# A minibinder against a polymerase beta nucleotidyltransferase domain

The binder covers one face of a helix near the target's C-terminal end, together with the loop leading into it. This surface mixes hydrophobic side chains with polar and positively charged ones. The target is a polymerase beta nucleotidyltransferase domain-containing protein from the TACK group, and the sequence shown may be just one domain of it.

Target sequence: MPLRILEEKRKFEYHRLQPKEKDQIVKTMHQALKNRREIMIAVIFGGFLKDKAFRDIDIAIYTNHKVPYEKVEQYQEKLSQTLEQLAKLPIDVVVIDYAPPWFKAKALNGITIIEREVALTARLKFKSRQEVIDIQIKKNKLKTKTSKL

Starting design, a helical minibinder of 66 residues: SMAAARQRFKDLYNEARDLHEQHPNDTLAKLKFEFAQEFSKRDFKTLKDLETVIDFLASKVATARW

Here is the predicted structure of the unmutated complex.
Amino acid sequence: MPLRILEEKRKFEYHRLQPKEKDQIVKTMHQALKNRREIMIAVIFGGFLKDKAFRDIDIAIYTNHKVPYEKVEQYQEKLSQTLEQLAKLPIDVVVIDYAPPWFKAKALNGITIIEREVALTARLKFKSRQEVIDIQIKKNKLKTKTSKL
Amino acid sequence: SMAAARQRFKDLYNEARDLHEQHPNDTLAKLKFEFAQEFSKRDFKTLKDLETVIDFLASKVATARW
Repeated sequence: MPLRILEEKRKFEYHRLQPKEKDQIVKTMHQALKNRREIMIAVIFGGFLKDKAFRDIDIAIYTNHKVPYEKVEQYQEKLSQTLEQLAKLPIDVVVIDYAPPWFKAKALNGITIIEREVALTARLKFKSRQEVIDIQIKKNKLKTKTSKL
Repeated sequence: SMAAARQRFKDLYNEARDLHEQHPNDTLAKLKFEFAQEFSKRDFKTLKDLETVIDFLASKVATARW
């Protein structure tokens, strides 16, 4: 089977790992990311954290805008490829600097593997969840005004 | 001091808890207490770290909307 076909097949496969295997992947991701000064927070989230099969490992990255918006796609692709070679599993790197607040809130619920300031992940999670709530309050007020016309 | 800072955190925690209990349907009050609880589970070894968390939590409690 050609190498290219095997790599495509691997991306669609479901993986089931023992807790020790997941712990080793977390350590490998930490080691690979710890010296990247642009990374203020790295969080593993999504299906990898669940007690069942998963297709890929989702990693949220916060850089405090050190990666500019126009470079985000290239940064994500290059870092995903680097981490995939180390883990031997599909990895989906997502820069959350410019993501919607509901996505930031979801991603920051995961397991933090890099955190460069005290409680930074929790503080950003709070801000993201507060913004989601504020948006919902605004939407409800607009609906109430429209309904009364 | 660490002792004074720990007391200030406890006061903020109790304030956030009381606001949530007084306003059980207010999602922002619930969120503030939720984060006070999260921070209470952590062991902050230095005064600087504890004061950082206290200042953050205090700023969020002070912006309560009622």

All structures and binding outcomes here come from computation, not measurement. Each round makes one or two swaps in the baseline, meaning the best design so far. Swaps are always in the binder, and residues numbered above 100 always belong to the target.

## Helix 2 and the contacts around target V118

Round 1 pairs L28→K with R42→D. L28, on binder helix 2, rests against target Q130 and I133, while the loop residue R42 only grazes A119 and A122. The variant is predicted to bind much more weakly. It has no reliable modelled pose, so its contacts are unknown. A charge beside the hydrophobic I133 may be costly, but that cannot be separated from the charge reversal at position 42.

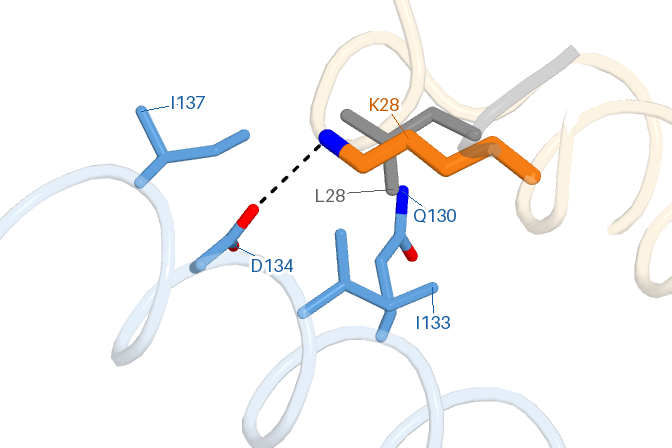
L28→K is shown beside target Q130, I133, D134 and I137, with the old side chain in gray, the new one in orange and target residues in blue. In every panel, a dashed line is a polar contact in that particular model; the text goes by what most predictions agree on, which may be fewer bonds.

Round 2 combines E34→A and F44→V. E34 on helix 2 forms a salt bridge with target R129, and F44 in the following loop lies against V118. Together the swaps are expected to reduce affinity sharply, and the binder's placement becomes uncertain. One removes a charge pair and the other shrinks a hydrophobic side chain, so either could be responsible.

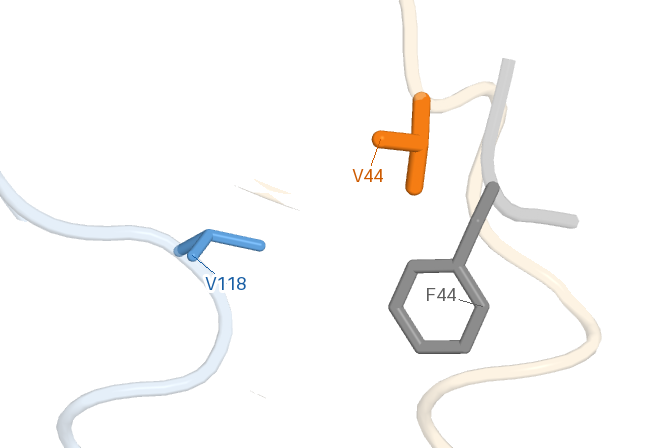
F44→V is shown next to target V118.

Round 3 makes T52→Q on helix 3, where threonine touches target V118. The swap is predicted to be harmful, and no dependable complex emerges. Glutamine is longer, more flexible and more polar at its tip, which may suit a close contact with valine less well.

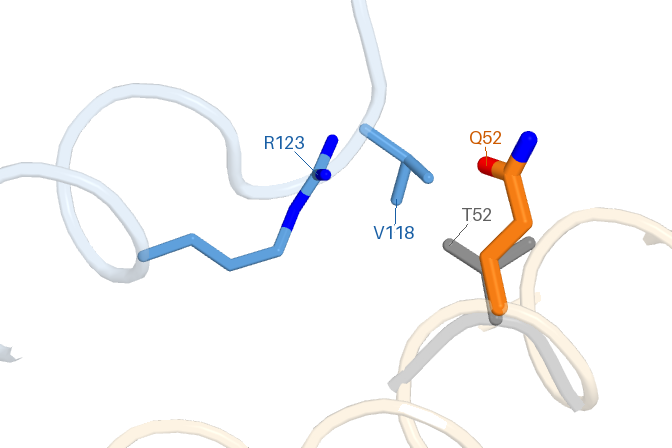
T52→Q appears with target V118 and R123.

Round 4 tests F35→Q on helix 2, whose ring sits against target A122, K125 and F126. Predicted binding is far weaker, with no trustworthy pose to inspect. An amide probably cannot replace the broad nonpolar surface of the ring, and burying it would cost hydrogen bonds to water.

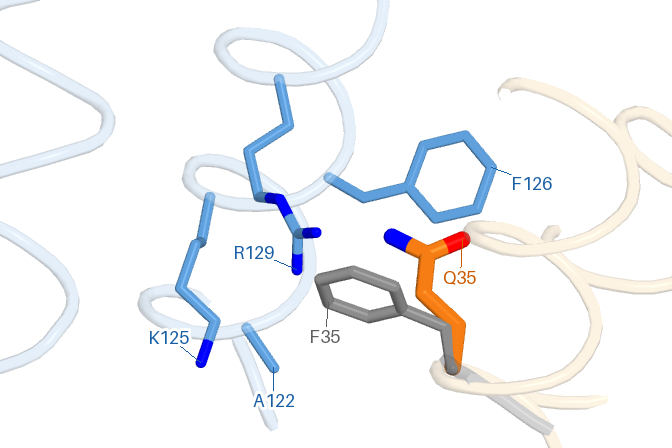
F35→Q is laid onto the earlier design's pose, near target A122, K125, F126 and R129.

Round 5 puts two lysines on helix 2, E34→K and F39→K. E34 pairs with target R129, and F39 covers A122. The combination is predicted to be very harmful, and the bound arrangement is unresolved. Repulsion is a plausible cause, since this target face already carries R123, K125 and R129, but losing the F39 ring may also count.

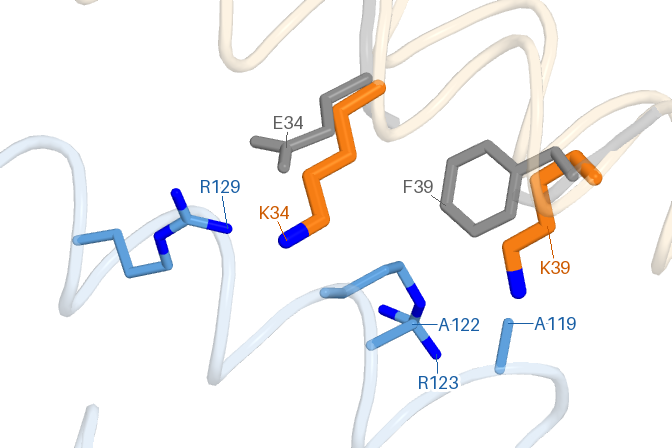
E34→K and F39→K are overlaid on the earlier design's pose, with target A119, A122, R123 and R129.

Round 6 returns to the threonine against target V118 with T52→Y. This variant is predicted to bind more weakly and cannot be placed with confidence. Tyrosine and glutamine differ in chemistry but both are larger than threonine, which suggests that room here is limited.

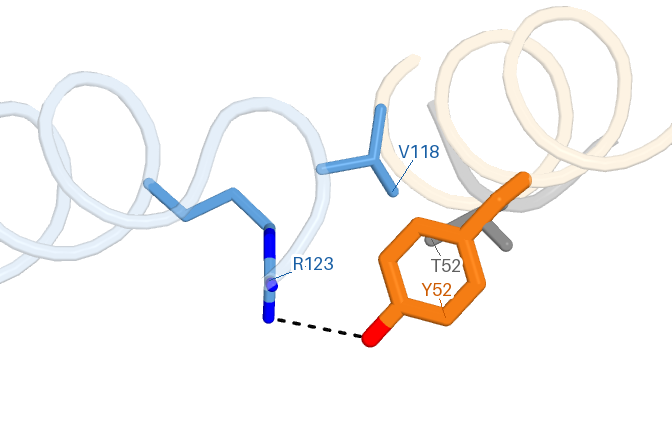
T52→Y is drawn with target V118 and R123.

## Helix 1 and the surroundings of target F126

Round 7 makes E21→K on helix 1, at a residue with no persistent target contact. The swap is predicted to be harmless, with no clear benefit, and the starting design remains the baseline. The lysine does not engage the target either, which probably explains why reversing this charge matters so little.

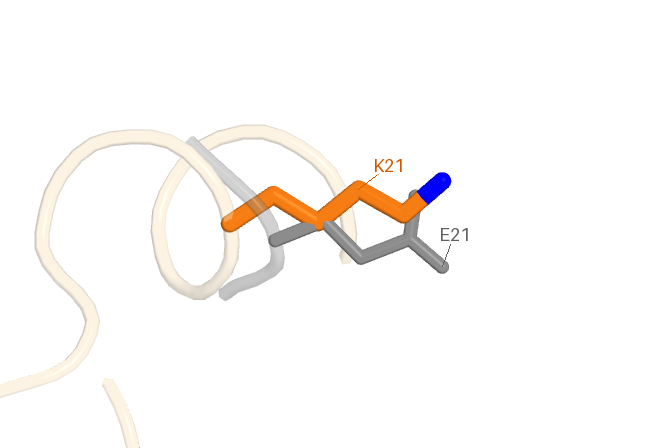
E21→K is shown with no target residue near enough to draw.

Round 8 tries K60→I on helix 3, where lysine leans on target F126. The swap is expected to enhance affinity and enters the baseline. Isoleucine keeps the F126 contact, although binder L28 loses its contact with I133. The likely advantage is a fully nonpolar partner for the aromatic ring, along with less positive charge near target K127.

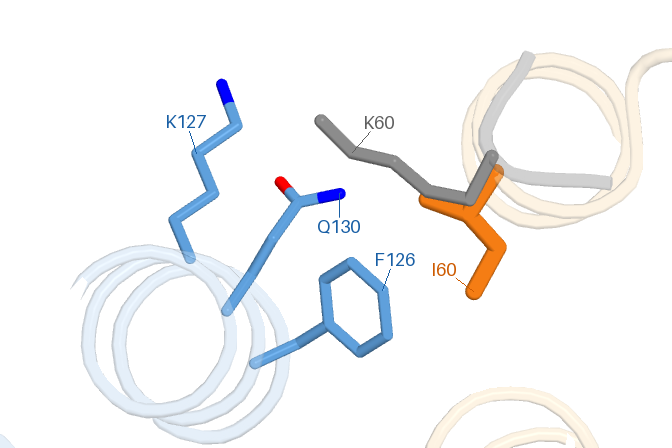
K60→I is shown among target F126, K127 and Q130.

Round 9 changes two helix 3 residues, D49→T and F56→L. D49 touches target V118, while F56 lies against R123 and F126. The pair is predicted to bind far more weakly than the new baseline. T49 only brushes V118, and L56 meets A122 and R123 but not F126. Binder T63 picks up F126, yet L28 loses Q130, K32 loses F126 and F44 loses V118. Such scattered losses suggest that the binder shifts, though neither swap can be blamed alone.

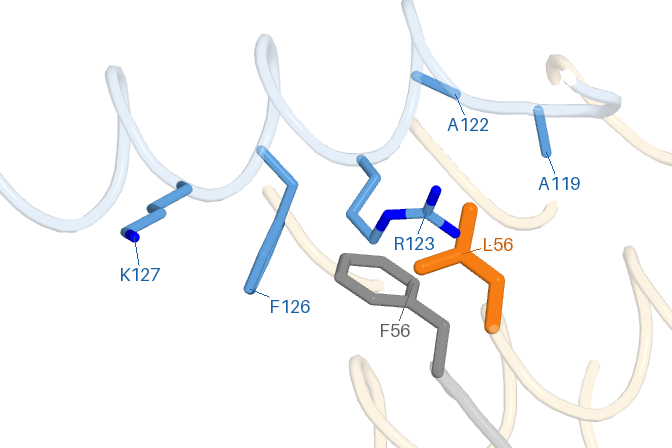
F56→L appears with target A119, A122, R123, F126 and K127.

Round 10 makes the single swap F56→E, replacing the ring that meets target R123 and F126. It is expected to reduce affinity greatly, and no convincing pose is found. Glutamate might seem a natural partner for arginine, but this site appears to need nonpolar bulk against the target's side chains more than an opposite charge.

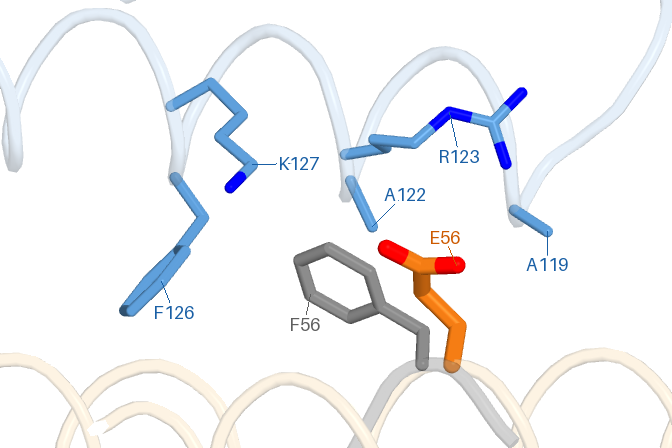
F56→E is drawn among target A119, A122, R123, F126 and K127.

Round 11 tests F35→W at the contact with target A122, K125 and F126. The swap is predicted to be strongly harmful, leaving the new contacts undetermined. Tryptophan is still aromatic, but its larger ring system may not fit. Taken with the glutamine variant, this points to a site that selects for both hydrophobicity and shape.

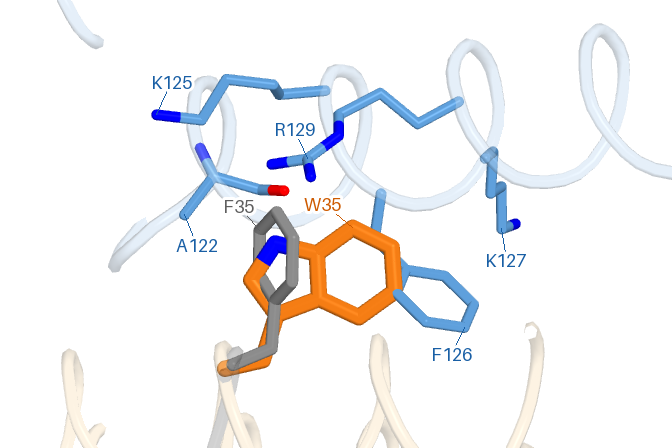
F35→W is placed on the earlier design's pose, beside target A122, K125, F126, K127 and R129.

## The edge near target Q130 and I133

Round 12 makes L28→A, at a leucine that touches target Q130 in the current baseline. The variant is predicted to bind more weakly. Alanine scarcely reaches Q130, so the position probably needs a longer side chain to span the gap between the helices.

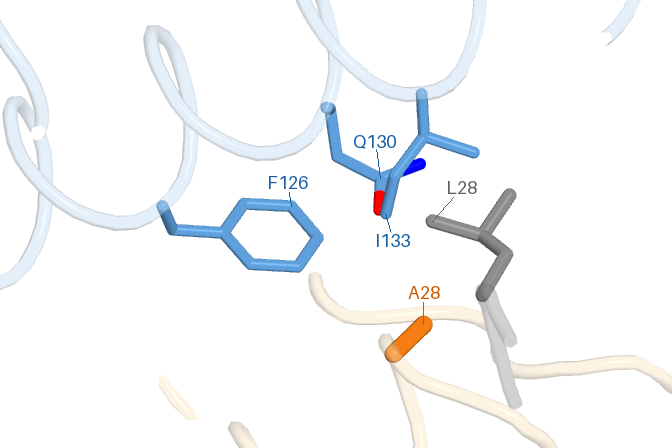
L28→A is shown with target F126, Q130 and I133.

Round 13 combines T27→P and T63→E. T27, at the start of helix 2, contacts target I133, while T63, in the loop after helix 3, has no lasting partner. The variant is predicted to bind more tightly, and both swaps join I60 in the baseline. P27 stays against I133, and E63 forms a salt bridge with K127 and a hydrogen bond to Q130, while binder F35 loses K125. The new polar contacts offer a likely explanation, but proline often suits the first turn of a helix and may contribute too.

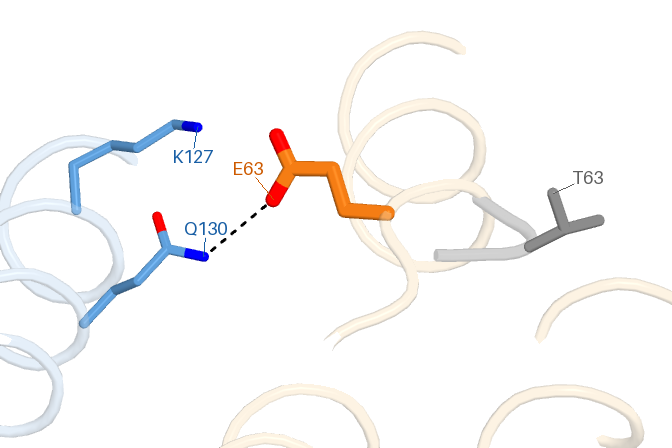
T63→E is shown with target K127 and Q130, the old binder laid onto the new pose.

Round 14 pairs L28→F with D49→I, at residues touching target Q130 and V118 respectively. The swaps are expected to reduce affinity substantially. F28 spreads across Q130, I133, D134 and I137, and I49 remains on V118. Binder F35 regains K125 and F56 reaches A122, but F39 leaves A119, F56 leaves K127 and the E63 salt bridge disappears. Added bulk at either end may tilt the binder, so a wider local contact need not mean a better interface.

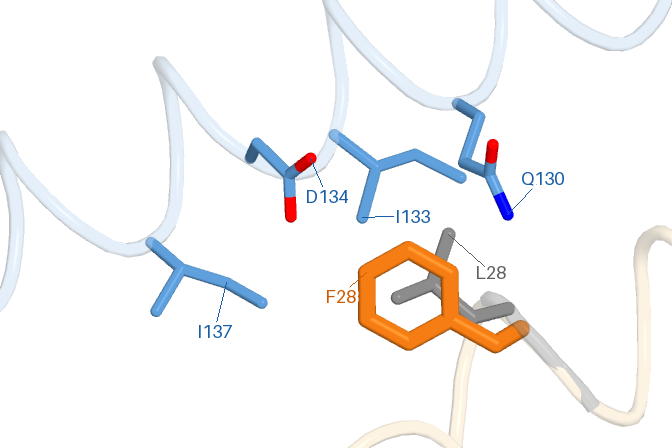
L28→F appears beside target Q130, I133, D134 and I137.

Round 15 tries L28→M, again at the contact with target Q130. Predicted affinity is about unchanged, so leucine stays. Methionine touches F126, Q130 and I133, while binder L31 gains I133 and F35 gains K125 and R129. In exchange, F39 loses A119, T52 loses V118 and F56 loses K127. These changes may cancel, with methionine supplying the reach that alanine lacks.

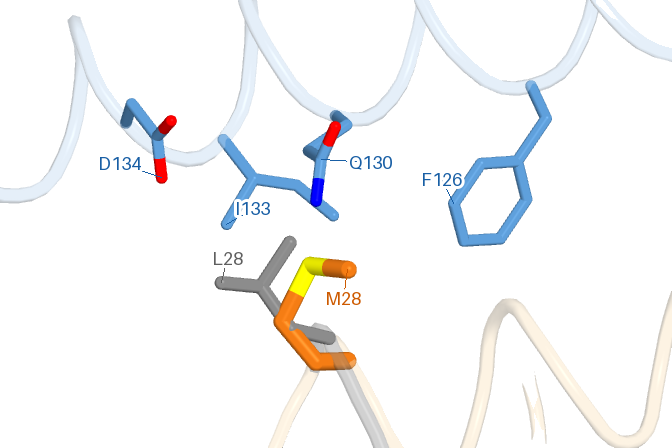
L28→M is drawn with target F126, Q130, I133 and D134.

## From the target loop to F126

Round 16 makes T52→V against target V118. The swap is predicted to be harmless but brings no clear gain, and it is not carried forward. Valine keeps the V118 contact and has nearly the same branched shape as threonine. Set beside glutamine and tyrosine, it suggests that compactness matters here more than the hydroxyl group.

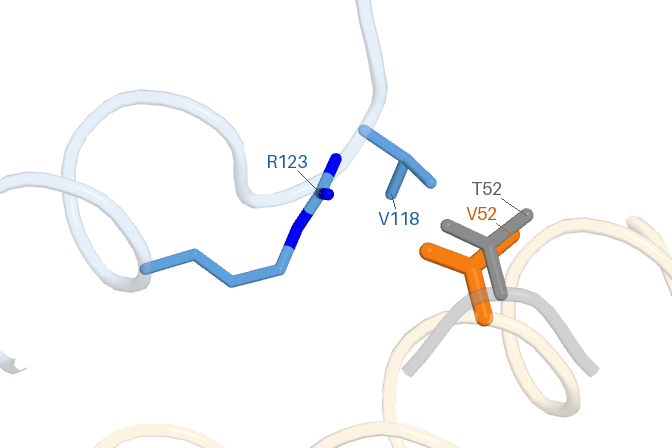
T52→V is shown near target V118 and R123.

Round 17 tests I60→F, where isoleucine rests on target F126. The variant is predicted to bind more weakly. F60 contacts both F126 and Q130, but binder K32 loses F126 and F56 loses K127. The ring may crowd its neighbours, whereas isoleucine offers nonpolar surface without that bulk or the charge of lysine.

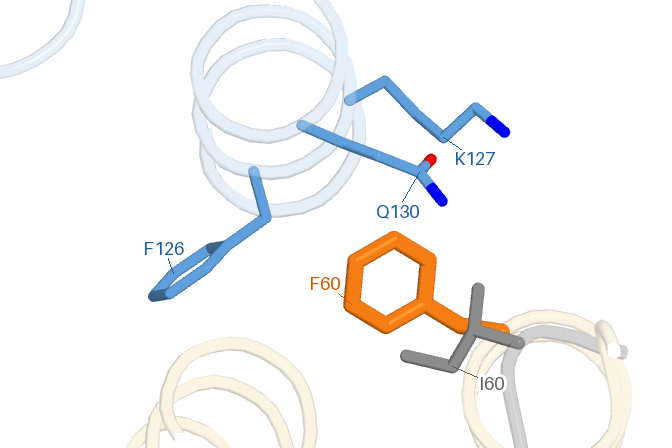
I60→F appears among target F126, K127 and Q130.

Round 18 makes F39→M on helix 2, replacing a ring that covers target A119 and A122. The swap is predicted to be helpful and becomes part of the baseline. Methionine retains only A119, but binder R42 now settles against A119 and V53 against V118. A slimmer, flexible side chain may let these neighbours draw closer to the target loop.

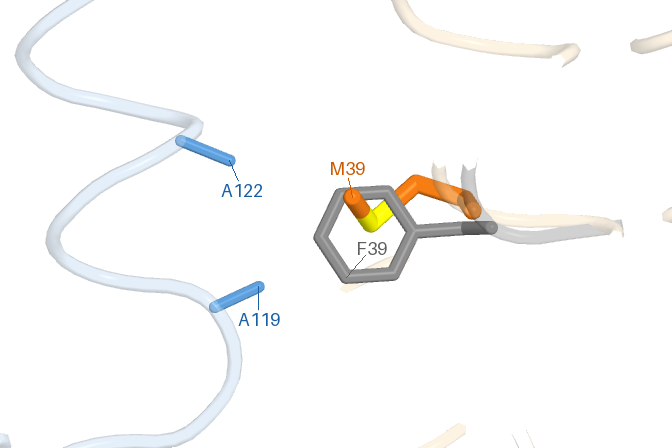
F39→M is shown beside target A119 and A122.

Round 19 tries D49→N, at the aspartate touching target V118. The swap is expected to leave affinity much the same, and the baseline keeps D49. Asparagine is similar in size and holds the same contact, so the negative charge appears dispensable.

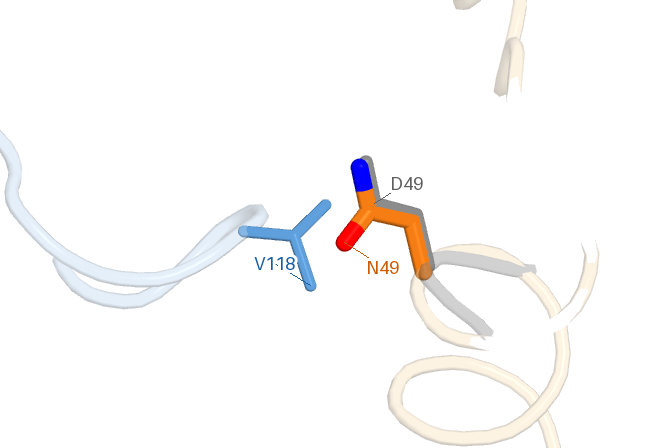
D49→N is drawn next to target V118.

## The whole interface

The best design overall is the variant from round 18, carrying T27→P, F39→M, K60→I and T63→E. It is predicted to bind far more tightly than the starting design, and its interface is modelled with confidence.

Final sequence: SMAAARQRFKDLYNEARDLHEQHPNDPLAKLKFEFAQEMSKRDFKTLKDLETVIDFLASIVAEARW

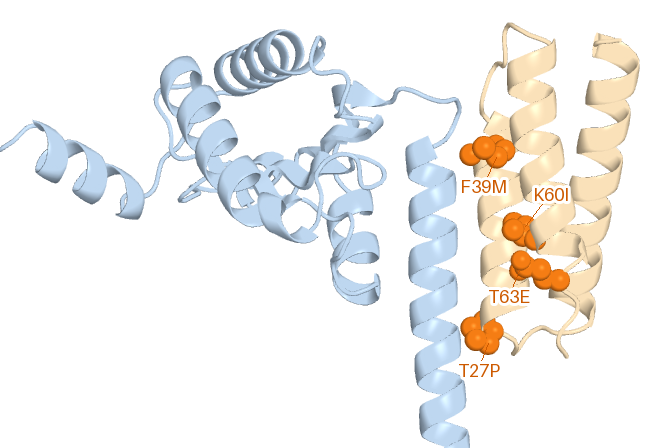
The final complex shows the target in pale blue and the binder in pale orange, with side chains that differ from the start as orange spheres.

The predictions favor a largely nonpolar cradle for target F126, formed by binder L31, K32, F35, F56 and I60. Phenylalanine is preferred to glutamine or tryptophan at position 35 and to glutamate at 56. At position 60, isoleucine does better than lysine or phenylalanine. L31 and K32 are never varied, so their preferences are unknown.

At the target loop, binder F44, D49, T52 and V53 surround V118, while M39 and R42 cover A119. The predictions favor methionine over phenylalanine at 39 and a small branched threonine or valine at 52, and they accept aspartate or asparagine at 49.

Toward target Q130 and I133, they favor leucine or methionine at 28, along with the combination of P27 against I133 and E63 reaching K127 and Q130. The starting salt bridges from binder E34 and E38 to target R129 and K125 are not among the final contacts, so their importance remains open.

The predictions argue against polar or charged replacements for the central phenylalanines, oversized side chains at 35, 52 and 60, and trimming position 28 to alanine. Extra lysines on the contact face of helix 2 also look unfavorable, though that evidence comes only from paired swaps.